Client: The target is a serine protease from Methanobacteriales: MCVGPGSRIRCNKKEAVVGAVIPADEHFKFITVQHLLKVGGCRLGDPVYIGKFKGIITRILYELDLAIADFRLPSSLVNVVEIGSPKLGPAYSLREGEKNYCTILSVGRTYHYLAFAHRRLPLPGDSGSPIIQDGKIVGILSSVFFNSATAIASSLERFL

The starting design is a 64-residue minibinder: GKVNTFQLLRILKQVDAEYPNGIGLIENPDDAAKKLTTFMKRNGYSDEEIESGVKILLEDLKPI

This is the structural model for those sequences.
């Protein structure tokens, strides 16, 4: 079973989605949303889980609503998708292989603003989902404006 | 008048440009609302426009 962008990740009883994975020398850095940790009651040094696999929270980027956990896994179990630069226009979010089409309305250094079809608005637990354009991850889904079917994705510019 | 979410997003992009470390939109929405208010007052938005924009930011935006 492979894990990576789109996998469910758990802090205690709360779940979100893995948005991106960055390989390091002896481990993989899995990026998800910081607010998962807040609602689940996890802190730096605490475990998070993808299925049976355990990772340790090593970094929190509050300004971007991002958290990073280190997982020591064989590379054969880990799916890595390149991080890229966003542009205005069509994109999709991904959760467990399910695409949810959206449009990037605005690109920023900290946040990108997106529109979803009103009937396809992401739900609680969908945060962390990668925003994908042209086969690359360009953002991490964070929050929604539920009345307008628009959303905020955290920028991954610092990881380029 | 009032602002809608799309107008708010355009305003927020301008506010974001003034804060290189971000405005704390998710982590500290009350502080982000203060930054939004300051920007909108400086740029001649009415009290009604400011109130409606701040309301959308604080009441409509939800982490998921």
């Amino acid at each position: 079973m492979c894990v990576g962008p789109g996998s469910r990740i758990r802090c205690n009883k709360k779940e979100a989605v893995v948005g991106a994975v960055i390989p390091a020398d002896e481990h993989f850095k899995f990026i998800t949303v910081q607010h998962l940790l807040k609602v689940g009651g996890c802190r730096l040094g605490d475990p998070v889980y993808i299925g049976k696999f355990k990772g340790i929270i090593t970094r929190i980027l509050y300004e971007l609503d991002l958290a990073i956990a280190d997982f020591r896994l064989p590379s054969s179990l880990v799916n890595v998708v390149e991080i890229g630069s966003p542009k205005l226009g069509p994109a999709y979010s991904l959760r467990e292989g399910e695409k949810n089409y959206c449009t990037i309305l605005s690109v920023g250094r900290t946040y990108h603003y997106l529109a979803f079809a009103h009937r396809r608005l992401p739900l609680p637990g969908d945060s962390g989902s990668p925003i994908i354009q042209d086969g690359k991850i360009v953002g991490i889904l964070s929050s929604v404006f539920f009345n307008s079917a628009t959303a905020i994705a955290s920028s991954l510019e610092r990881f380029l | 008048g009032k602002v809608n979410t799309f107008q708010l997003l355009r305003i927020l992009k301008q506010v974001d440009a003034e804060y290189p470390n971000g405005i704390g939109l998710i982590e500290n929405p009350d502080d982000a609302a203060k930054k939004l208010t300051t920007f909108m007052k400086r740029n001649g938005y009415s009290d009604e426009e400011i109130e409606s924009g701040v309301k959308i930011l604080l009441e409509d935006l939800k982490p998921i």

Where does it sit?

Consultant: Its first helix lies against target Tyr113, Phe145 and Thr150, while its tail pairs with the target strand at Val144 and ends in a pocket beside target His35 and Ser127. All structures and binding changes here are computed predictions, not measurements.

Client: The first round is I26L+I64M. Binder Ile26 touches target Asp65, and binder Ile64 fills that pocket. What is the predicted consequence for engagement?

Consultant: Probably weaker engagement. Binder Leu26 adds contact with target Ser143, but Met64 loses target Leu141 and the hydrogen bonds to His35 and Ser127. Methionine may fit the pocket poorly, though either replacement could be responsible.

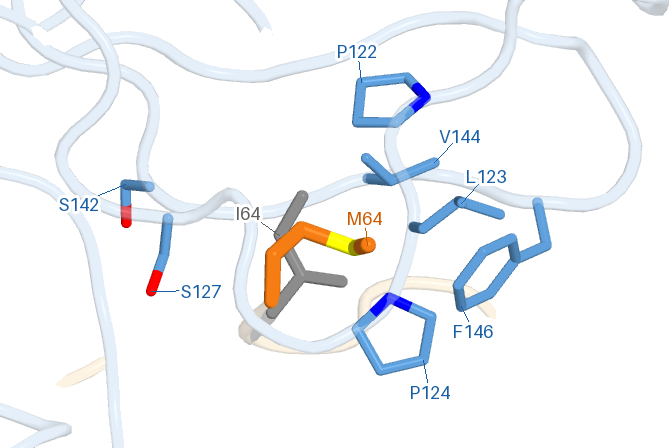
I64M, with the old side chain gray, the new one orange and target residues, including Pro122, Ser127 and Val144, blue. In every panel, a dashed line is a polar contact in that particular model; some don't hold up in repeat predictions, and the text doesn't count them.

Client: Does I26N+I64V, at the same positions, improve affinity?

Consultant: No, predicted affinity drops. Binder Asn26 hydrogen-bonds to target Asp65, Ser142 and Ser143. Val64 gains backbone bonds but loses target Pro124 and His35. Extra hydrogen bonds may not repay the loss of hydrophobic bulk.

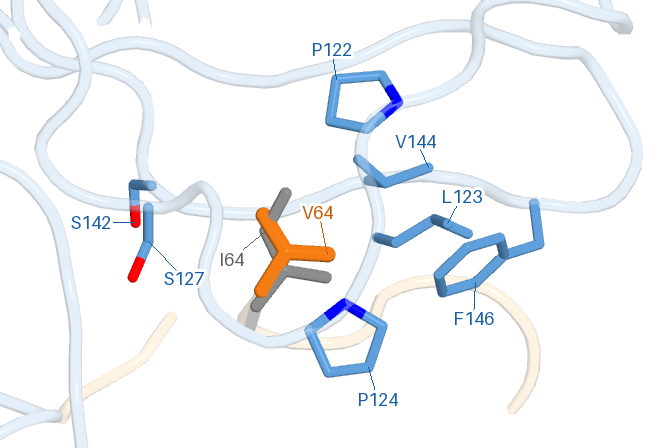
I64V among target Pro122, Pro124 and Val144.

Client: Binder Leu25 rests on target Tyr111. Is L25I better, worse or the same as the baseline, our best design so far?

Consultant: About the same in the predictions, so it isn't kept. Ile25 retains that contact and adds target Ile152, suggesting that either hydrophobic shape serves.

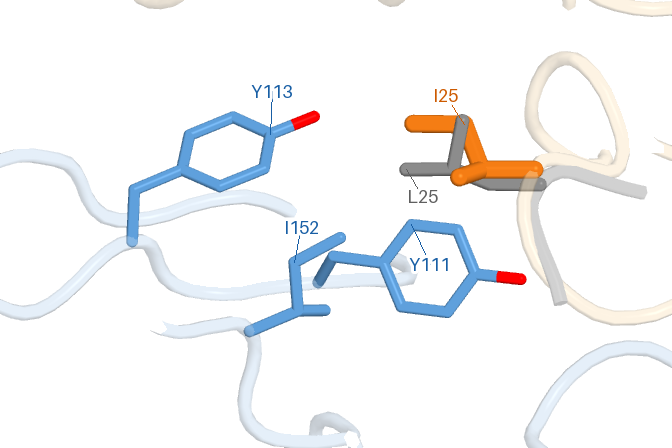
L25I beside target Tyr111, Tyr113 and Ile152.

Client: Predict the effect of D16P+D60H. Binder Asp16 grazes target Arg109 and Tyr111, while binder Asp60 touches target Phe145 and hydrogen-bonds to Asn147.

Consultant: Probably far weaker engagement, with no reliable placement of the binder. Proline may disrupt the helix, or histidine may spoil aspartate's hydrogen bonds.

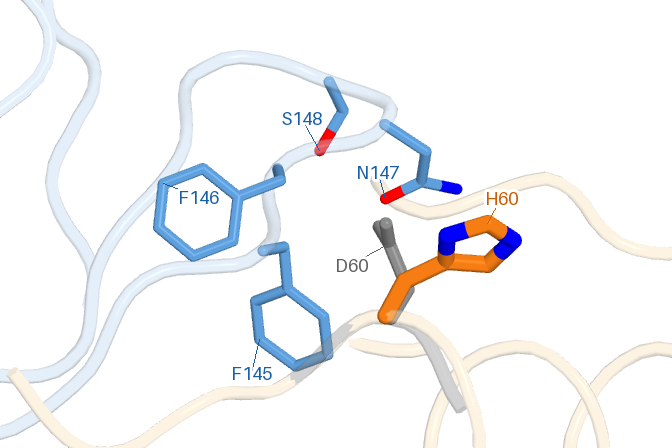
D60H near target Phe145 and Asn147.

Client: Binder Ala17 just brushes target Arg109. Does A17D improve affinity?

Consultant: No, predicted affinity is about steady, and alanine stays. Binder residues 16, 19 and 20 gain backbone hydrogen bonds to that arginine, but Asp17 hardly reaches it, so its charge probably adds little.

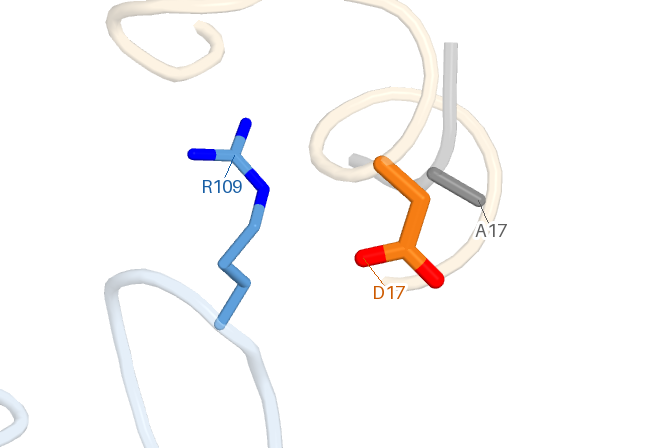
A17D beside target Arg109.

Client: Binder Phe6 lies against target Leu105 and Thr150. How does F6Y compare with the baseline?

Consultant: Better, as modelled, and it is carried forward. Tyr6 touches the same residues, so the contacts don't explain the gain. A hydroxyl may suit a partly exposed edge.

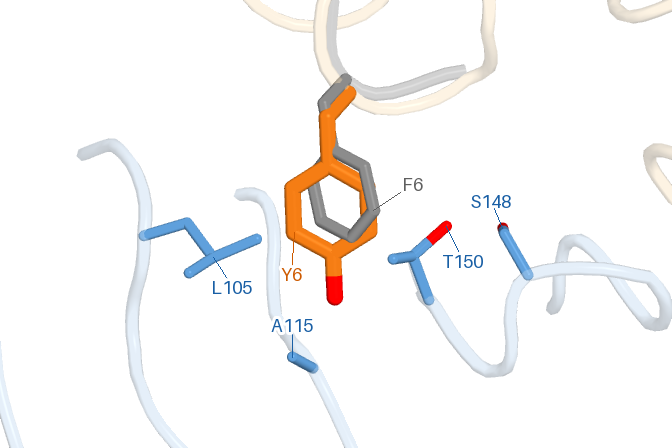
F6Y beside target Leu105 and Thr150.

Client: Binder Pro63 sits against target His35. What should P63L do to engagement?

Consultant: Probably weaken it greatly. Leu63 still touches the histidine, while binder Asp16 loses a hydrogen bond to target Tyr113. Proline's rigidity may be what holds the tail in shape.

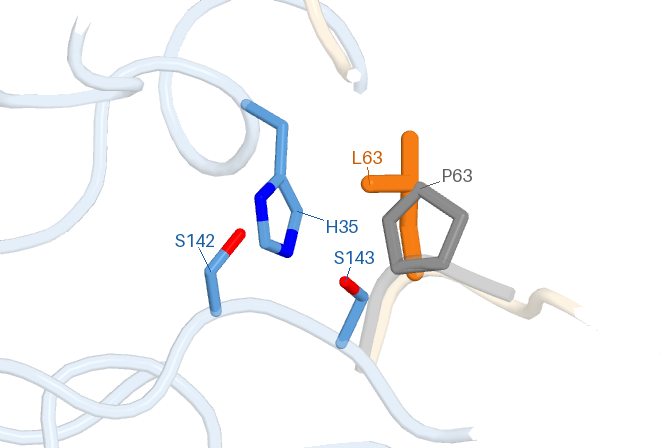
P63L near target His35, Ser142 and Ser143.

Client: Binder Ile64 nestles among target Pro122, Leu123, Leu141 and Val144. Does I64H raise affinity?

Consultant: No, predicted affinity falls sharply. His64 finds no lasting contact, and the binder docks differently. A polar ring seems ill suited to this largely hydrophobic pocket.

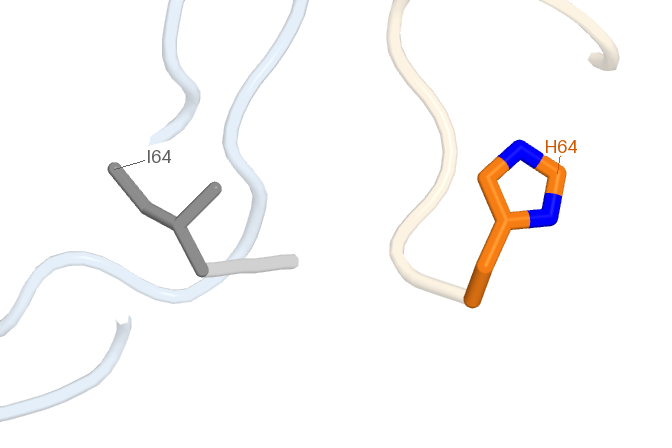
I64H, with the old binder laid onto the new pose and no target residue close enough to draw.

Client: Binder Leu9 touches target Tyr113, Phe145 and Thr150, and binder Glu27 touches target Tyr62. Is L9Q+E27D better, worse or the same?

Consultant: Predicted to be better, making it the baseline. Gln9 keeps both aromatic contacts and hydrogen-bonds to Thr150, while Asp27 stays on Tyr62. Binder Asp16 gains a salt bridge to target Arg109 and a hydrogen bond to Thr110. These polar links may explain the gain, but neither replacement can be credited alone.

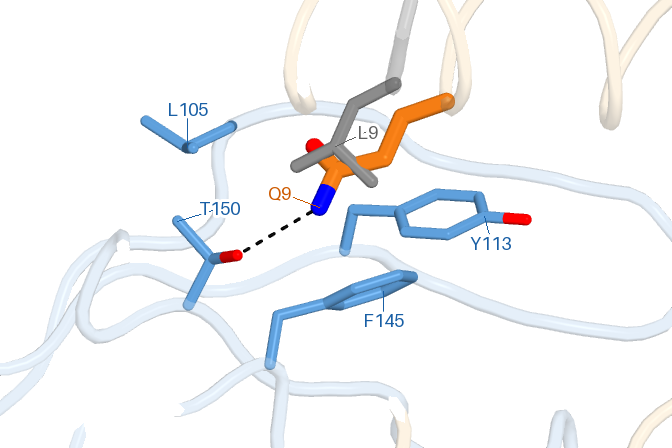
L9Q among target Tyr113, Phe145 and Thr150.

Client: Q9F+D16E changes two binder residues making those links. What do you expect for engagement?

Consultant: Probably weaker engagement. Phe9 moves toward target Tyr111 and Ile152 and loses the Thr150 bond. Glu16 keeps its hydrogen bonds but not the salt bridge. Either loss could matter.

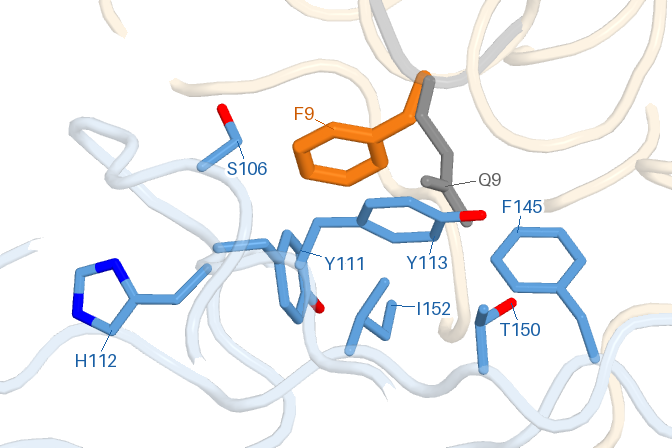
Q9F among target Tyr111, Tyr113, Thr150 and Ile152.

Client: Binder Leu12 skims target Tyr113, and binder Gly22 skims target Glu63, Arg109 and Thr110. Does L12R+G22E improve affinity?

Consultant: No, predicted affinity drops steeply, and no dependable pose emerges. The loop may need glycine's flexibility, or the new charges may be unwelcome, but there are no contacts to judge by.

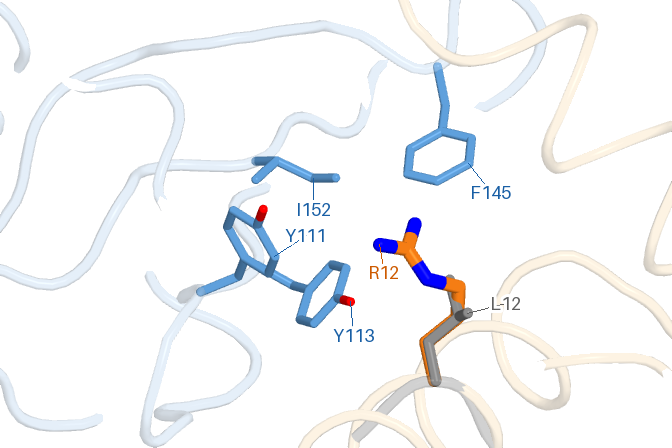
L12R laid onto the earlier design's pose, near target Tyr111, Tyr113 and Phe145.

Client: Binder Asp16 holds target Arg109 and Thr110, and binder Tyr19's backbone also bonds to that arginine. How does D16Y+Y19E compare?

Consultant: Worse, by prediction. Tyr16 settles against target Tyr111, Tyr113 and Ile152, Glu19 has no stable partner, and the binder shifts. Losing the hold on Arg109 is a plausible cause.

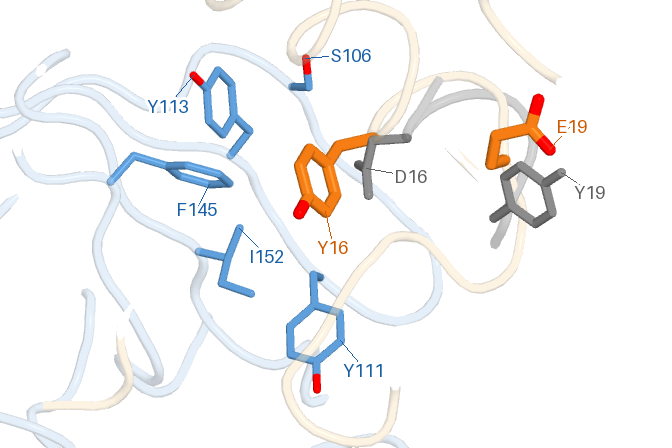
D16Y+Y19E near target Tyr111, Tyr113 and Ile152, with the old binder laid onto the new pose.

Client: Predict the consequence of Q9M+D16E, where binder Gln9 bonds to target Thr150 and Asp16 to target Arg109 and Thr110.

Consultant: Probably weaker engagement. Met9 keeps glutamine's neighbours without its hydrogen bond, and Glu16 retains only the Thr110 bond. Again the longer acid misses the salt bridge, suggesting that length matters as well as charge.

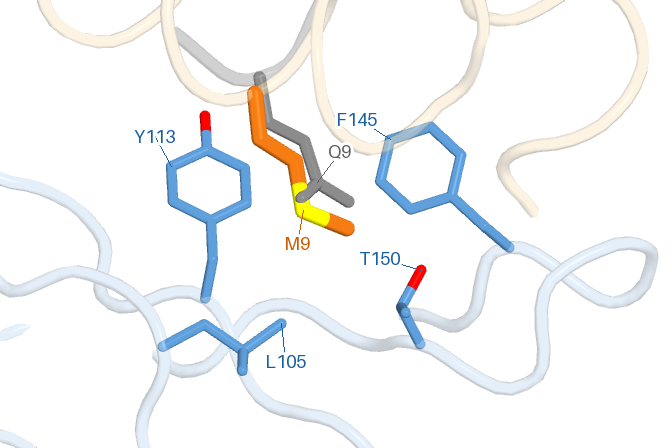
Q9M among target Tyr113, Phe145 and Thr150.

Client: Does D16Y alone, replacing the binder's partner for target Arg109, improve affinity?

Consultant: No, predicted affinity drops a long way. Tyr16 again lies on target Tyr111, Tyr113 and Ile152, and the pose shifts, pulling binder Tyr6 off target Leu105 and Thr150. Aromatic packing apparently cannot replace aspartate's polar links. Y19E may have softened the earlier loss, though the contacts don't show how.

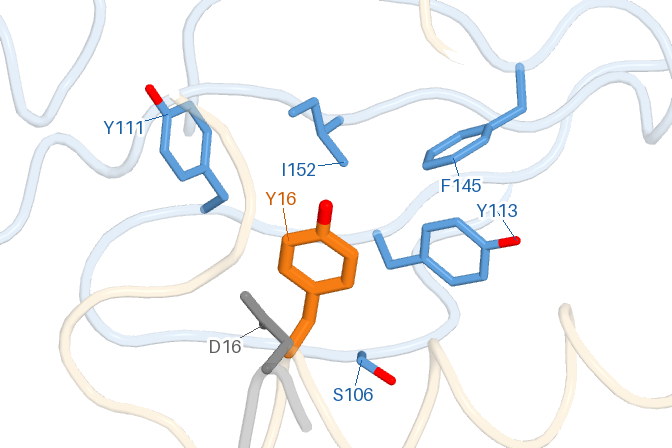
D16Y near target Tyr111, Tyr113 and Ile152, with the old binder laid onto the new pose.

Client: Binder Gln9 contacts target Tyr113, Phe145 and Thr150, and binder Asp27 contacts target Tyr62. Is Q9I+D27G better, worse or the same?

Consultant: Worse, as computed. Ile9 loses Phe145 and the hydrogen bond, Gly27 scarcely reaches Tyr62, and binder Asp16 loses its salt bridge. Either replacement might unsettle the polar network.

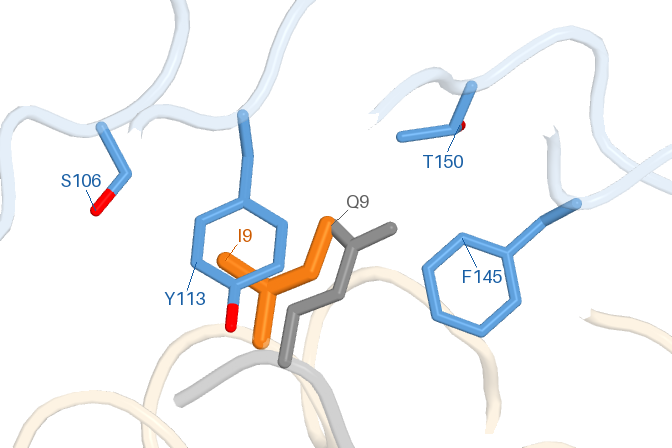
Q9I among target Ser106, Tyr113, Phe145 and Thr150.

Client: Binder Leu12 and Asn21 lightly touch target Tyr113 and Glu63, respectively. What is the forecast for L12W+N21D?

Consultant: Probably stronger engagement, and both join the baseline. Trp12 has no persistent target contact and Asp21 still only grazes Glu63, so the benefit may be indirect. Binder Gln9 now hydrogen-bonds to target Ser106, and binder Asp27 to target Gln34.

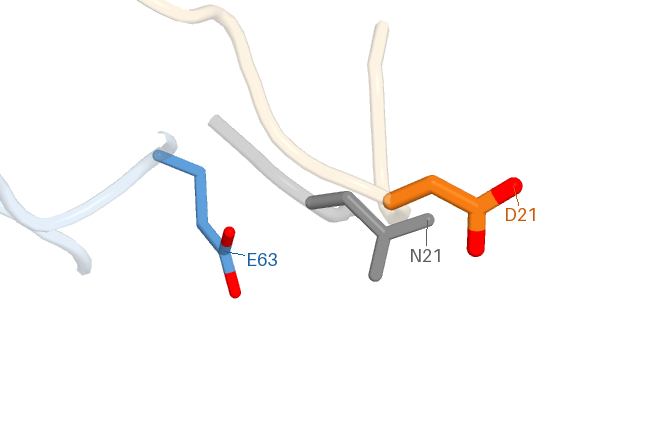
N21D near target Glu63.

Client: Binder Thr5 rests on target Tyr113 and Phe145, while binder Asp21 grazes target Glu63. Does T5Y+D21Y improve affinity?

Consultant: No, predicted affinity drops. Tyr5 trades target Tyr113 for Ser148, and Tyr21 remains marginal. The first ring may be too bulky, but its effect isn't isolated.

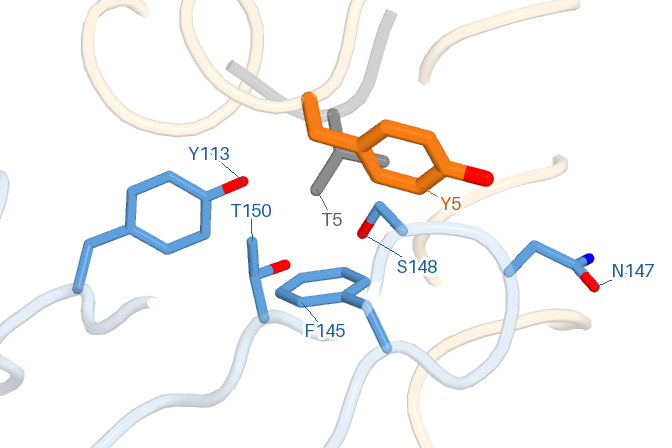
T5Y near target Tyr113, Phe145 and Ser148.

Client: Binder Gln9 bonds to target Ser106 and touches Tyr113, while binder Trp12 has no regular partner. How does Q9M+W12L compare with the baseline?

Consultant: Worse, in the predictions. Met9 touches target Tyr113, Phe145 and Ile152, and Leu12 stays unengaged. Binder positions 9 and 13 lose their bonds to target Ser106, and binder Asp27 loses target Gln34 and Lys38. Added packing again seems a poor trade for polar links.

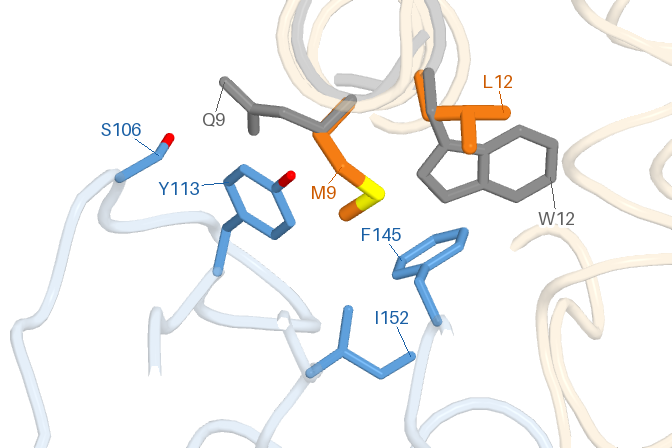
Q9M+W12L near target Ser106, Tyr113, Phe145 and Ile152.

Client: Which design comes out best overall?

Consultant: The one carrying F6Y+L9Q+L12W+N21D+E27D, predicted to bind far better than the start and in a confidently modelled pose: GKVNTYQLQRIWKQVDAEYPDGIGLIDNPDDAAKKLTTFMKRNGYSDEEIESGVKILLEDLKPI

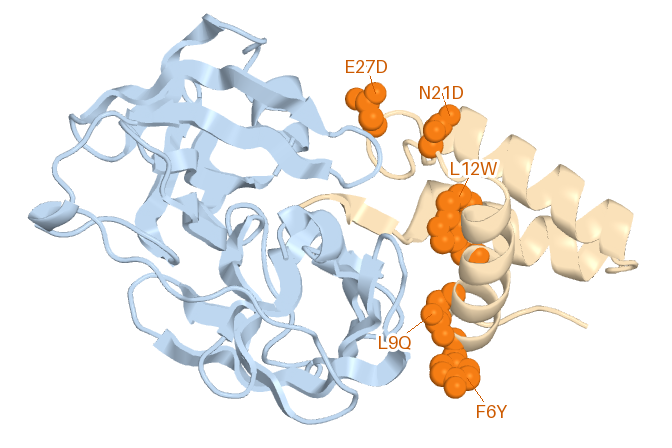
The final complex, with the target pale blue, the binder pale orange and side chains that differ from the start as orange spheres.

Client: So what does this target want from a binder?

Consultant: The predictions favor a tail with rigid Pro63 against target His35 and branched, hydrophobic Ile64 in the pocket. Leading into it, binder Asp60 bonds to target Asn147, Leu61 lies on target Phe145 and Ile152, and Lys62 pairs its backbone with target Val144.

On the binder's first helix, they favor tyrosine at 6 and a short acid at 16, facing target Arg109 and Thr110. Evidence from paired replacements also supports small Thr5, polar Gln9 near target Ser106, and, in the following loop, Asp27 by target Gln34 and Lys38. Binder Trp12 and Asp21 are favored together for unclear reasons, and position 25 accepts leucine or isoleucine.

The predictions argue most clearly against leucine at binder position 63, histidine at 64 and tyrosine at 16, as well as the pairs D16P+D60H and L12R+G22E. More tentatively, they discourage trading the hydrogen bond at position 9 for hydrophobic bulk.